# Substitutions in an antibody Fv against a muconolactone isomerase domain-containing protein

The target, a muconolactone isomerase domain-containing protein from Actinomycetes (possibly a single domain of it): MRTMLVIHMDTQKASRMIDNNEMAQFMQSALERLRPEAAYFGPHGGARTAFVVIDLEEPSQLPSITEPFFSQLGATIEMFPVMTADDVRTGLQQLASS

The starting antibody Fv: VH: QVQLVQSGAEVKKPGASVKVSCKASGYTFTDYFYHWVRQAPGQGLEWMGRIRVFLYRAKYAPRLQDRVTMTRDTSTSTVYMELSSLRSEDTAVYYCARLGVFLEGQDYWGQGTTVTVSS VL: DVVMTQSPLSLPVTLGQPASISCKSSQSYRYALRGDGLNWFQQRPGQSPRRLIYEASNRASGVPDRFSGSGSGTDFTLKISRVEAEDVGVYYCMQEGKNTDTFGQGTRLEIK

Co-folded model of the target and the binder:
């Protein structure tokens, strides 16, 4: 299921990782593990934020996916299903035929 | 330094199985997908499958899915490819590869493992 | 299954001249937000393959700028602006898919 992760980083922990030159390697490792469809980074809600779109295959994957962000970045994580324009088109066609 | 070191050459008879290992060193093993690609003599590259070590999830080429199994051992930083019911057309060099997707796109290839299937 | 078709299969080129390789896929695969999952690999004689291009047009680290990729959807092109002696080898396109990846049959580049 296509899922958006909104990863809000704790300011002090993220700043410490940047100051220690650890953030680039952490982000590279996270992106390679997740292999997301898309990833965007920028300030949001007063915090450094990652917007990451993944295919969540099973709910049991969530502890492995989220724990590095919780433990190392002190993150808060929002997640919700998302659609492409094609997904919306398909969904509206199905709704009309039900 | 990142290295992928594969197990040695193998000679097998038709109907047997082969298990090739690929040991990773010099980086975080669990962060990556590992691919298996083979090349028959004088032929092109054939993608066999990949294993997502982090979630222990493998995906296989449809032509091979009934005969191939990819596994890993995190304690030794090793991925494995096992091919069963061997045929002469399975004679090839078998490569493991870590194919990066993000940031630097860094790839690493094993040295290759020659598997010969002959009667 | 996805079928990747390369042309030409054999490409003799004069040193210093440009080269162009076409790759066509039977199905498109495109990340909605990242773009096309199309890669180009080079295999020099006696060596393991190496990636030159990812996401159709991005050069991998350490790849000379004489290599460029273009195209979208099902039609892609690898170009070498000036062929050098070390460019001899076989070039493969590979399309990523949700569940599987697929290589083209390869293009053998040789110096005349």
């Amino acid at each position: 299921m296509r899922t958006m992760l909104v990863i809000h980083m704790d300011t002090q922990k993220a700043s410490r990782m940047i100051d220690n030159n650890e953030m680039a390697q952490f982000m590279q490792s996270a992106l390679e593990r997740l292999r997301p469809e898309a990833a965007y980074f920028g300030p949001h809600g007063g915090a450094r934020t990652a917007f990451v779109v993944i295919d969540l295959e099973e709910p049991s994957q969530l502890p492995s996916i989220t724990e590095p962000f919780f433990s190392q970045l002190g993150a808060t994580i929002e997640m919700f299903p998302v659609m492409t324009a094609d997904d919306v088109r398909t969904g509206l066609q199905q709704l009309a035929s039900s | 330094q990142v290295q992928l070191v594969q197990s040695g050459a193998e000679v097998k008879k038709p109907g047997a199985s082969v298990k090739v290992s690929c040991k990773a060193s010099g980086y975080t093993f669990t962060d990556y997908f590992y691919h298996w690609v083979r090349q028959a003599p004088g032929q092109g590259l054939e993608w066999m499958g990949r294993i997502r070590v982090f979630l222990y999830r493998a995906k296989y080429a449809p032509r091979l899915q009934d005969r191939v199994t990819m596994t890993r051992d995190t304690s030794t930083s090793t991925v494995y490819m096992e091919l069963s019911s061997l045929r002469s057309e399975d004679t090839a060099v078998y490569y493991c590869a870590r194919l990066g997707v993000f940031l630097e796109g860094q790839d690493y290839w094993g040295q290759g493992t020659t598997v010969t299937v002959s009667s | 299954d996805v079928v990747m078709t390369q042309s030409p299969l054999s490409l003799p080129v004069t040193l210093g001249q440009p080269a162009s390789i076409s790759c066509k896929s039977s199905q498109s695969y495109r990340y909605a937000l990242r773009g096309d999952g199309l890669n180009w690999f080079q295999q020099r004689p006696g060596q393991s393959p190496r990636r030159l291009i990812y996401e159709a047009s991005n050069r991998a680290s350490g790849v000379p700028d004489r290599f460029s990729g273009s195209g979208s959807g099902t039609d892609f092109t690898l170009k070498i602006s000036r062929v050098e002696a070390e460019d001899v080898g076989v070039y493969y396109c590979m399309q990523e898919g949700k569940n599987t990846d697929t290589f083209g049959q390869g293009t053998r580049l040789e110096i005349k």

The site centers on the target's helical residues Q28 to L34, the loop at R35 and P36, and the strand from E37 to Y40, with a further patch at D55, E57, S64 and I65. Antibody residues carry H: or L: for the heavy or light chain and are numbered sequentially along each; target residues have no prefix.

All structures and outcomes here are computed predictions, and real binding may differ. Each variant is built on and compared with the working design, the best one so far.

## H:F54Y

Q: What does adding a hydroxyl in CDR-H2 with H:F54Y do?

A: The variant comes out behind in the prediction and is dropped. H:F54 rests against R33, S64 and I65. The tyrosine variant cannot be placed reliably on the target, so its contacts offer no explanation.

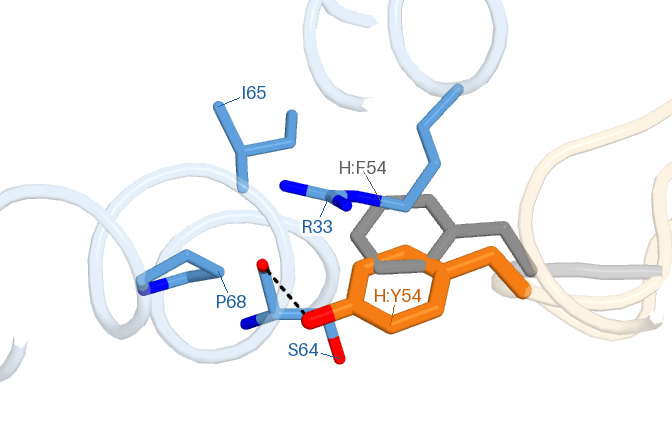
H:F54Y near R33, S64 and I65, with the old side chain gray, the new one orange and target residues blue. Here and below, any dashes link polar atoms that lie close in one sampled model; only those that persist from model to model count as bonds in the text.

## H:D31T + H:V101Q + L:R34H

Q: How does H:D31T + H:V101Q + L:R34H fare?

A: Predicted affinity is far lower, and the starting design stays. H:D31 forms a salt bridge with R33, H:V101 lies against R35, and L:R34 hydrogen-bonds to the P36 backbone. Threonine cannot replace the charge pair, which may matter, but the new binding geometry is uncertain and no substitution is isolated.

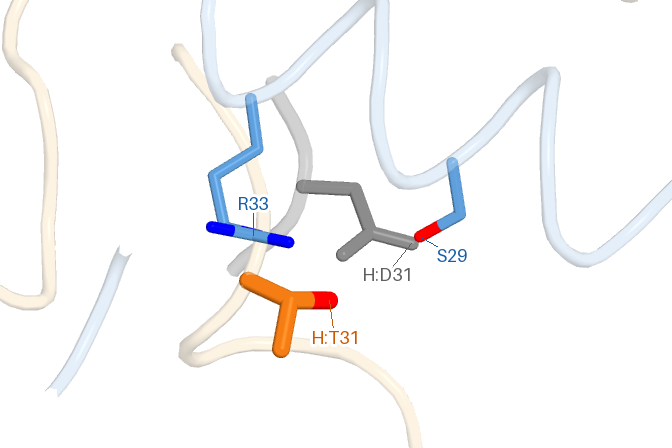
H:D31T beside S29 and R33.

## H:R52I

Q: What happens when H:R52I puts a hydrophobic side chain in CDR-H2?

A: It is predicted to be very harmful and is discarded. The arginine hydrogen-bonds to the backbone of R33 and L34, where the helix ends. Isoleucine's side chain has no donor, a plausible cause, although the model finds no dependable complex.

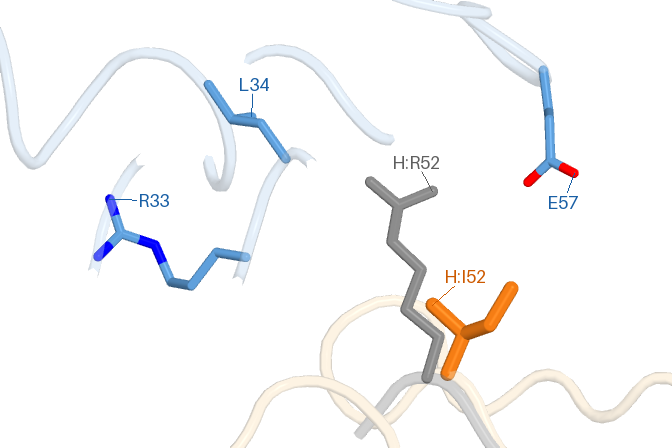
H:R52I laid onto the earlier design's pose, near R33, L34 and E57.

## H:V53A + L:Y31T

Q: What comes of the smaller side chains in H:V53A + L:Y31T?

A: The pair is predicted to be harmless, but brings no gain and is not kept. Neither residue at H:53 steadily touches the target, and L:T31 meets E37 as the tyrosine does. Nearby, a backbone bond to E37 passes from L:A32 to L:L33, and L:R34 releases P36 and E37.

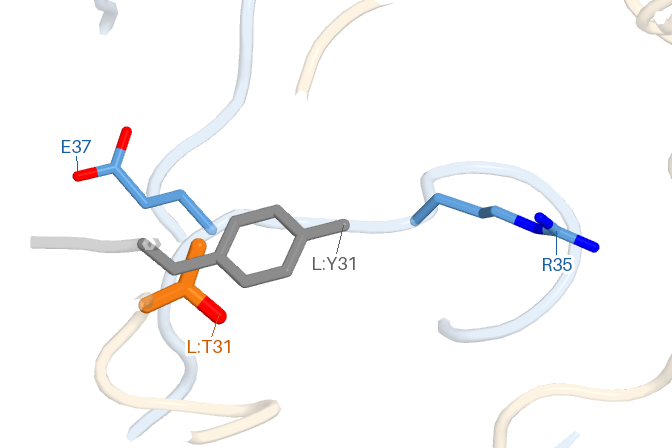
L:Y31T beside R35 and E37.

## H:Y32I

Q: How does H:Y32I, trading a ring for a branched chain in CDR-H1, turn out?

A: It falls far behind in the prediction and is set aside. H:Y32 lies against E32 on the helix. A flat ring may cover that surface better than isoleucine, though the variant's placement is too uncertain to tell.

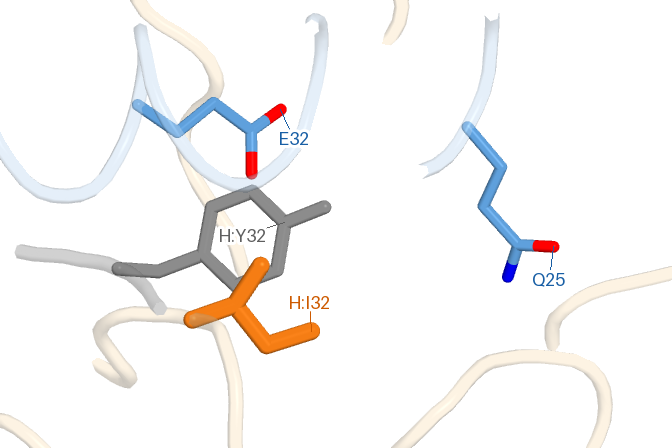
H:Y32I near Q25 and E32.

## H:F102M + L:A32L + L:R34P

Q: What is the effect of H:F102M + L:A32L + L:R34P?

A: Predicted affinity is lower, so nothing changes. H:F102 nestles against L31, R35 and P36, while L:A32 and L:R34 hydrogen-bond to E37 and P36 respectively. Methionine lacks the rigid ring and proline restricts the backbone; without a trustworthy model of the complex, these remain possible causes.

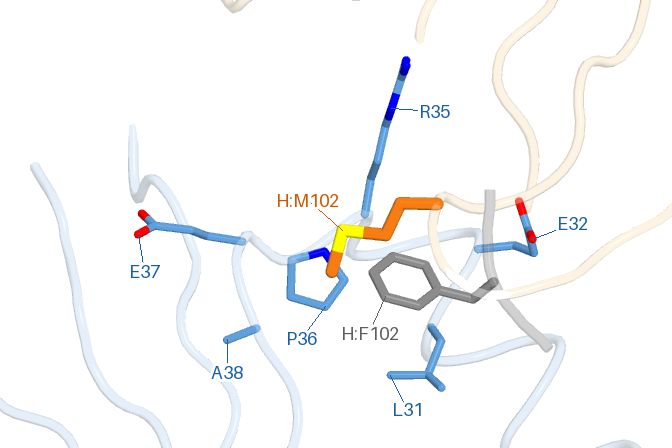
H:F102M laid onto the earlier design's pose, near L31, E32, R35 and P36.

## H:Y32F + H:F54Y + L:Y31T

Q: Where does H:Y32F + H:F54Y + L:Y31T land?

A: It comes out ahead in the prediction and becomes the working design. H:F32 keeps a ring against E32, and L:T31 still meets E37. H:Y54 gives up I65 but hydrogen-bonds to the S64 backbone, which phenylalanine's side chain cannot do. Since H:F54Y alone comes out behind, its value seems to depend on the accompanying substitutions.

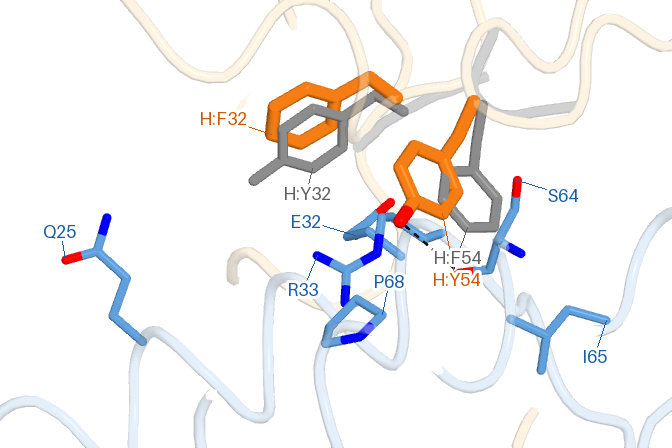
H:F54Y and H:Y32F with E32, R33, S64 and I65.

## H:R52W + H:L103N

Q: What follows from H:R52W + H:L103N?

A: Predicted affinity drops steeply, and neither is kept. In the working design, H:R52 bonds to the L34 backbone and H:L103 leans on Q28. Tryptophan may be too bulky here, and asparagine offers less nonpolar surface, but no reliable arrangement emerges to check either idea.

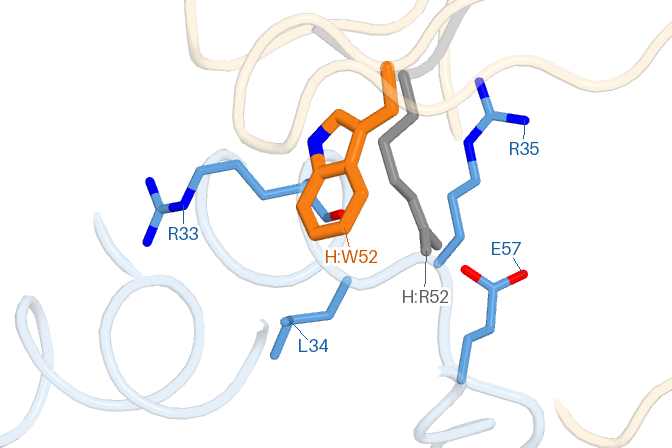
H:R52W laid onto the earlier design's pose, near R33, L34, R35 and E57.

## H:R57S + H:V101Y + L:A32E

Q: How does H:R57S + H:V101Y + L:A32E compare?

A: Predicted affinity is higher, and all three carry forward. H:S57 replaces a salt bridge to E57 with a hydrogen bond. H:Y101 adds a bond to the P36 backbone, and the longer L:E32 reaches A38 and Y40 while retaining its backbone bond to E37. Together these may outweigh losses that include the H:K59 salt bridge to E57 and the H:R52 bond to L34.

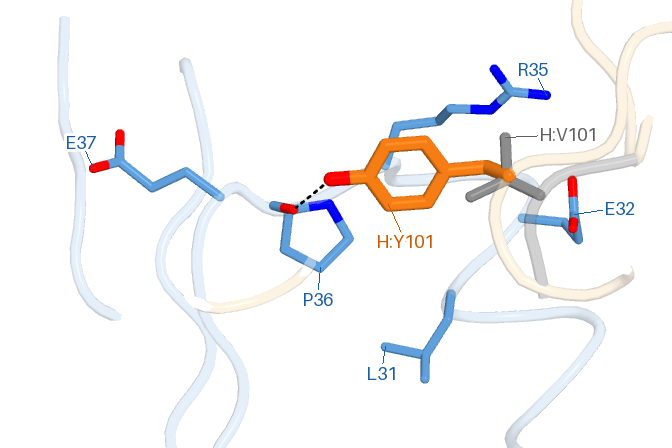
H:V101Y near E32, R35 and P36.

## H:R52N

Q: What does the short, neutral amide of H:R52N do?

A: It is predicted to be helpful and joins the working design. By now the arginine only grazes R33, L34 and E57, whereas asparagine hydrogen-bonds to the R33 backbone. H:K59 also regains its salt bridge with E57, although H:R50 comes near the like-charged R35 and backbone bonds from H:D31 and H:L99 disappear. Given the isoleucine and tryptophan variants, a compact hydrogen-bond donor seems to suit this helix end.

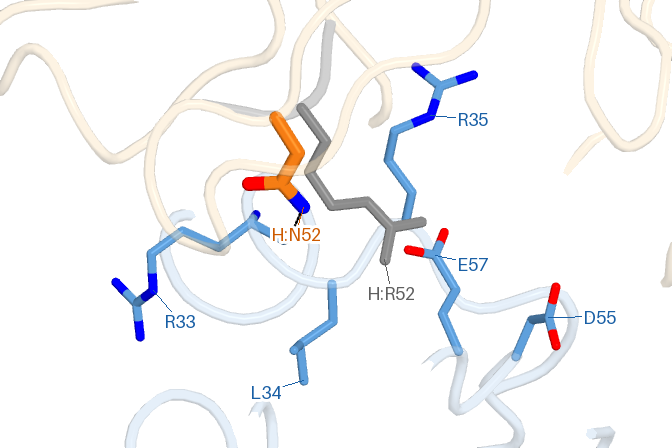
H:R52N near R33, L34 and E57.

## L:A60D + L:G97R

Q: What results from adding charges in CDR-L2 and CDR-L3 with L:A60D + L:G97R?

A: The prediction puts this variant ahead, and both are retained. Neither position steadily contacts the target before or after, so the effect is presumably indirect. H:L99 regains a backbone bond to R35, H:L103 settles against Q28 and S29, and H:R50 no longer sits close to R35, while H:D31 loses S29.

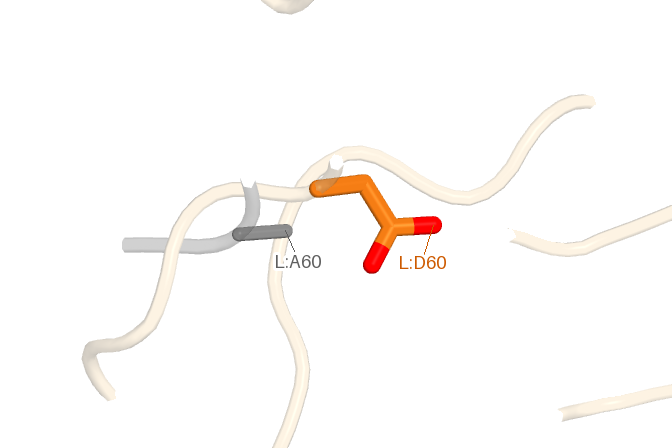
L:A60D, with no target residue close enough to be drawn.

## H:F33I + H:F102S + L:T31N

Q: How does the design respond to H:F33I + H:F102S + L:T31N?

A: The set is predicted to be very harmful and is dropped. H:I33 still touches R35, and L:N31 adds a bond to the P36 backbone. H:S102 keeps the backbone bond to E32 but loses the ring's contact with Q28, L31 and E32. That lost cover is a likely cause, though it is not tested alone.

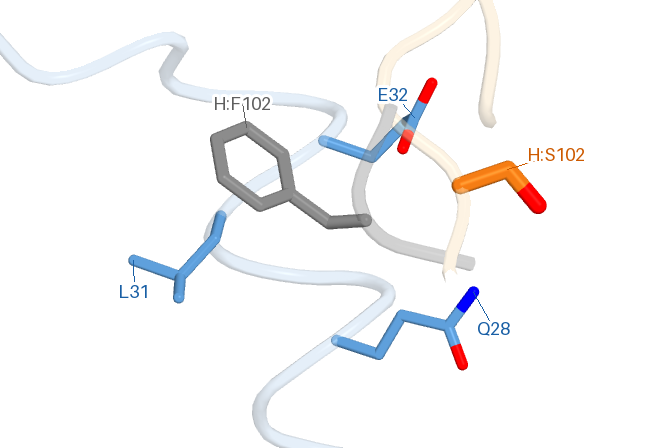
H:F102S beside Q28, L31 and E32.

## H:F33P + H:Y101V + L:G37L

Q: What about H:F33P + H:Y101V + L:G37L?

A: Predicted affinity rises, making this the working design. H:P33 and the restored H:V101 both lie against R35, suggesting that neither position needs an aromatic ring. L:L37 makes no lasting target contact. Elsewhere, H:L55 reaches L34 and H:F102 reaches R35, while L:E96 loses a salt bridge to R35. No single substitution can take the credit.

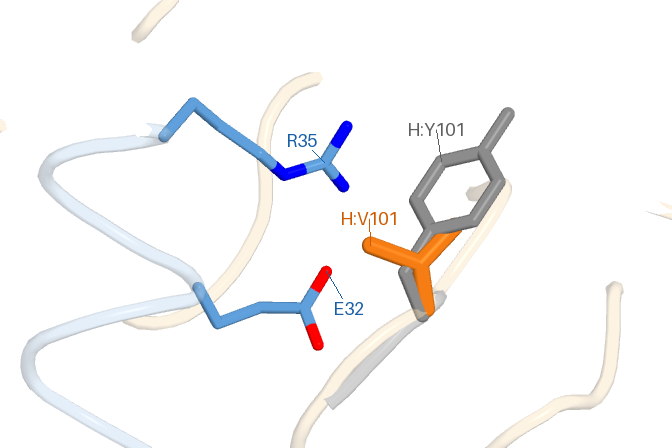
H:Y101V beside E32 and R35.

## H:D31G + H:S57K + H:K59N

Q: What happens when H:D31G + H:S57K + H:K59N rearranges the heavy chain's charges?

A: The variant comes out far behind in the prediction and is not adopted. H:K57 makes a salt bridge with E57 as H:N59 gives one up, but nothing replaces the pairing of H:D31 with R33, which glycine only brushes. That loss may be responsible, or the two lysine positions may not be equivalent.

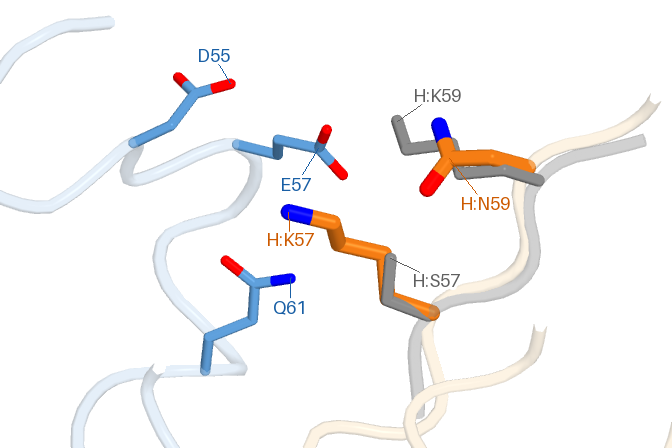
H:S57K and H:K59N near D55, E57 and Q61.

## H:D31H + H:F32Y + L:R34V

Q: How does H:D31H + H:F32Y + L:R34V perform?

A: Predicted affinity is much lower, and the working design stands. H:Y32 retains contact with E32, and L:V34 removes a positive charge near R35, though L:L33 loses A38. H:H31 only skims the helix, so the missing salt bridge to R33 is again a suspect.

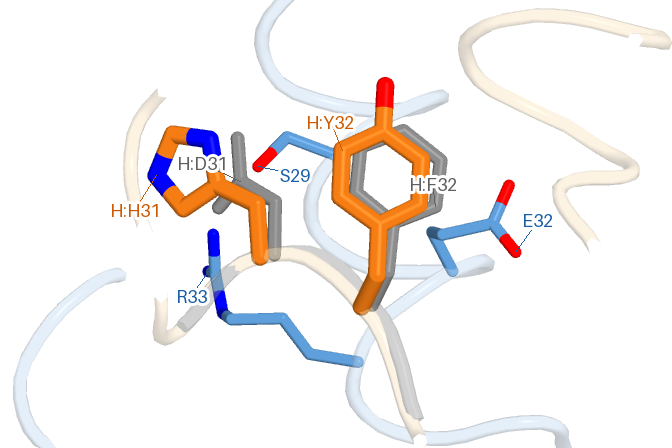
H:D31H and H:F32Y beside S29, E32 and R33.

## H:T30N + H:F32E + L:R34D

Q: What does H:T30N + H:F32E + L:R34D bring?

A: It is predicted to be strongly harmful and is discarded. Position H:30 hardly reaches R33 either way, and L:D34 removes the like charge near R35 without pairing with it. H:E32 replaces the ring with a negative charge beside the target's E32, which probably repels it. R35 regains its salt bridge to L:E96 but loses contacts with H:L99, H:V101 and H:F102.

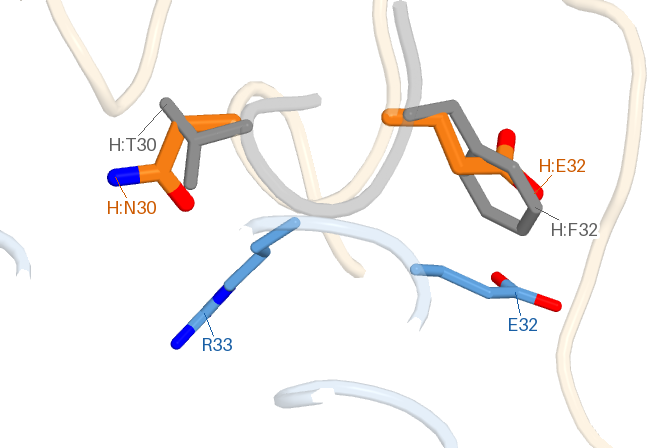
H:F32E and H:T30N near E32 and R33.

## H:F32H + L:T31R + L:R34Y

Q: Where does H:F32H + L:T31R + L:R34Y leave the design?

A: The variant lands far behind in the prediction and is not kept. H:H32 still meets E32, L:R31 bonds to the backbone of R35 and P36, and L:Y34 lies against both and bonds to P36. Against these gains, L:L33 loses its backbone bond to E37, H:F102 leaves R35, and L:K98 nears the like-charged R2. The contacts do not clearly explain so large a drop.

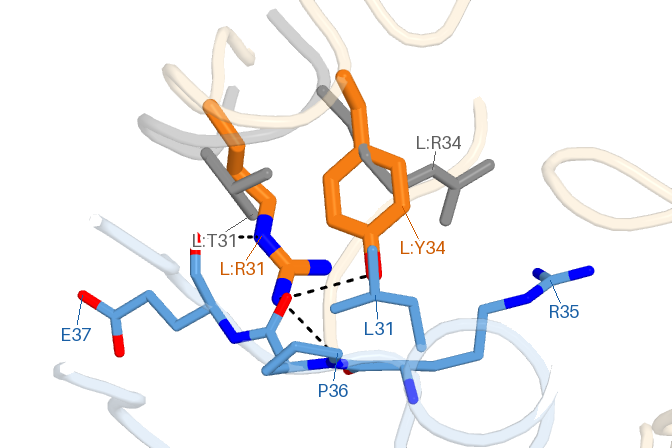
L:R34Y and L:T31R near R35, P36 and E37.

## The final design

The best design overall is the one reached with H:F33P + H:Y101V + L:G37L: VH: QVQLVQSGAEVKKPGASVKVSCKASGYTFTDFPYHWVRQAPGQGLEWMGRINVYLYSAKYAPRLQDRVTMTRDTSTSTVYMELSSLRSEDTAVYYCARLGVFLEGQDYWGQGTTVTVSS VL: DVVMTQSPLSLPVTLGQPASISCKSSQSYRTELRGDLLNWFQQRPGQSPRRLIYEASNRDSGVPDRFSGSGSGTDFTLKISRVEAEDVGVYYCMQERKNTDTFGQGTRLEIK

It comes out far ahead of the start in the prediction, with a confidently modelled interface. Its net substitutions are H:Y32F + H:F33P + H:R52N + H:F54Y + H:R57S + L:Y31T + L:A32E + L:G37L + L:A60D + L:G97R.

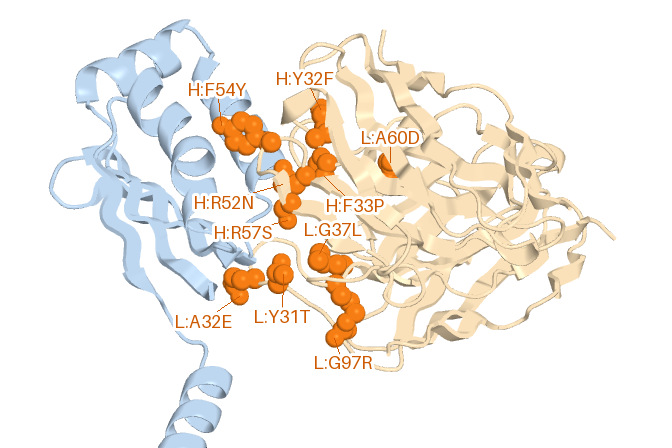
The whole final complex, with the target pale blue, the binder pale orange and side chains that differ from the start as orange spheres.

## What this target wants from a binder

Along the helix, the predictions favor nonpolar cover: phenylalanine at H:32 against E32, and at H:102 across Q28, L31, E32 and R35. The backbone of H:101 to H:103 bonds to E32, and modest side chains at H:33 and H:101 suffice against R35.

Around this core they favor matched polar partners: aspartate at H:31 for R33, asparagine at H:52 for the R33 backbone, serine at H:57 and lysine at H:59 for E57, and lysine at L:98 for D55. L:E32 and L:L33 hold the strand through backbone bonds to E37, while H:Y54 bonds to S64 but is favored only in combination. Of the predicted gains, only H:R52N is isolated.

The predictions disfavor isoleucine at H:32 or H:52. They also go against combinations that remove the charge at H:31 or the ring at H:102, or that put glutamate or histidine at H:32 or tryptophan at H:52. Extra hydrogen bonds from CDR-L1 do not by themselves ensure higher predicted affinity.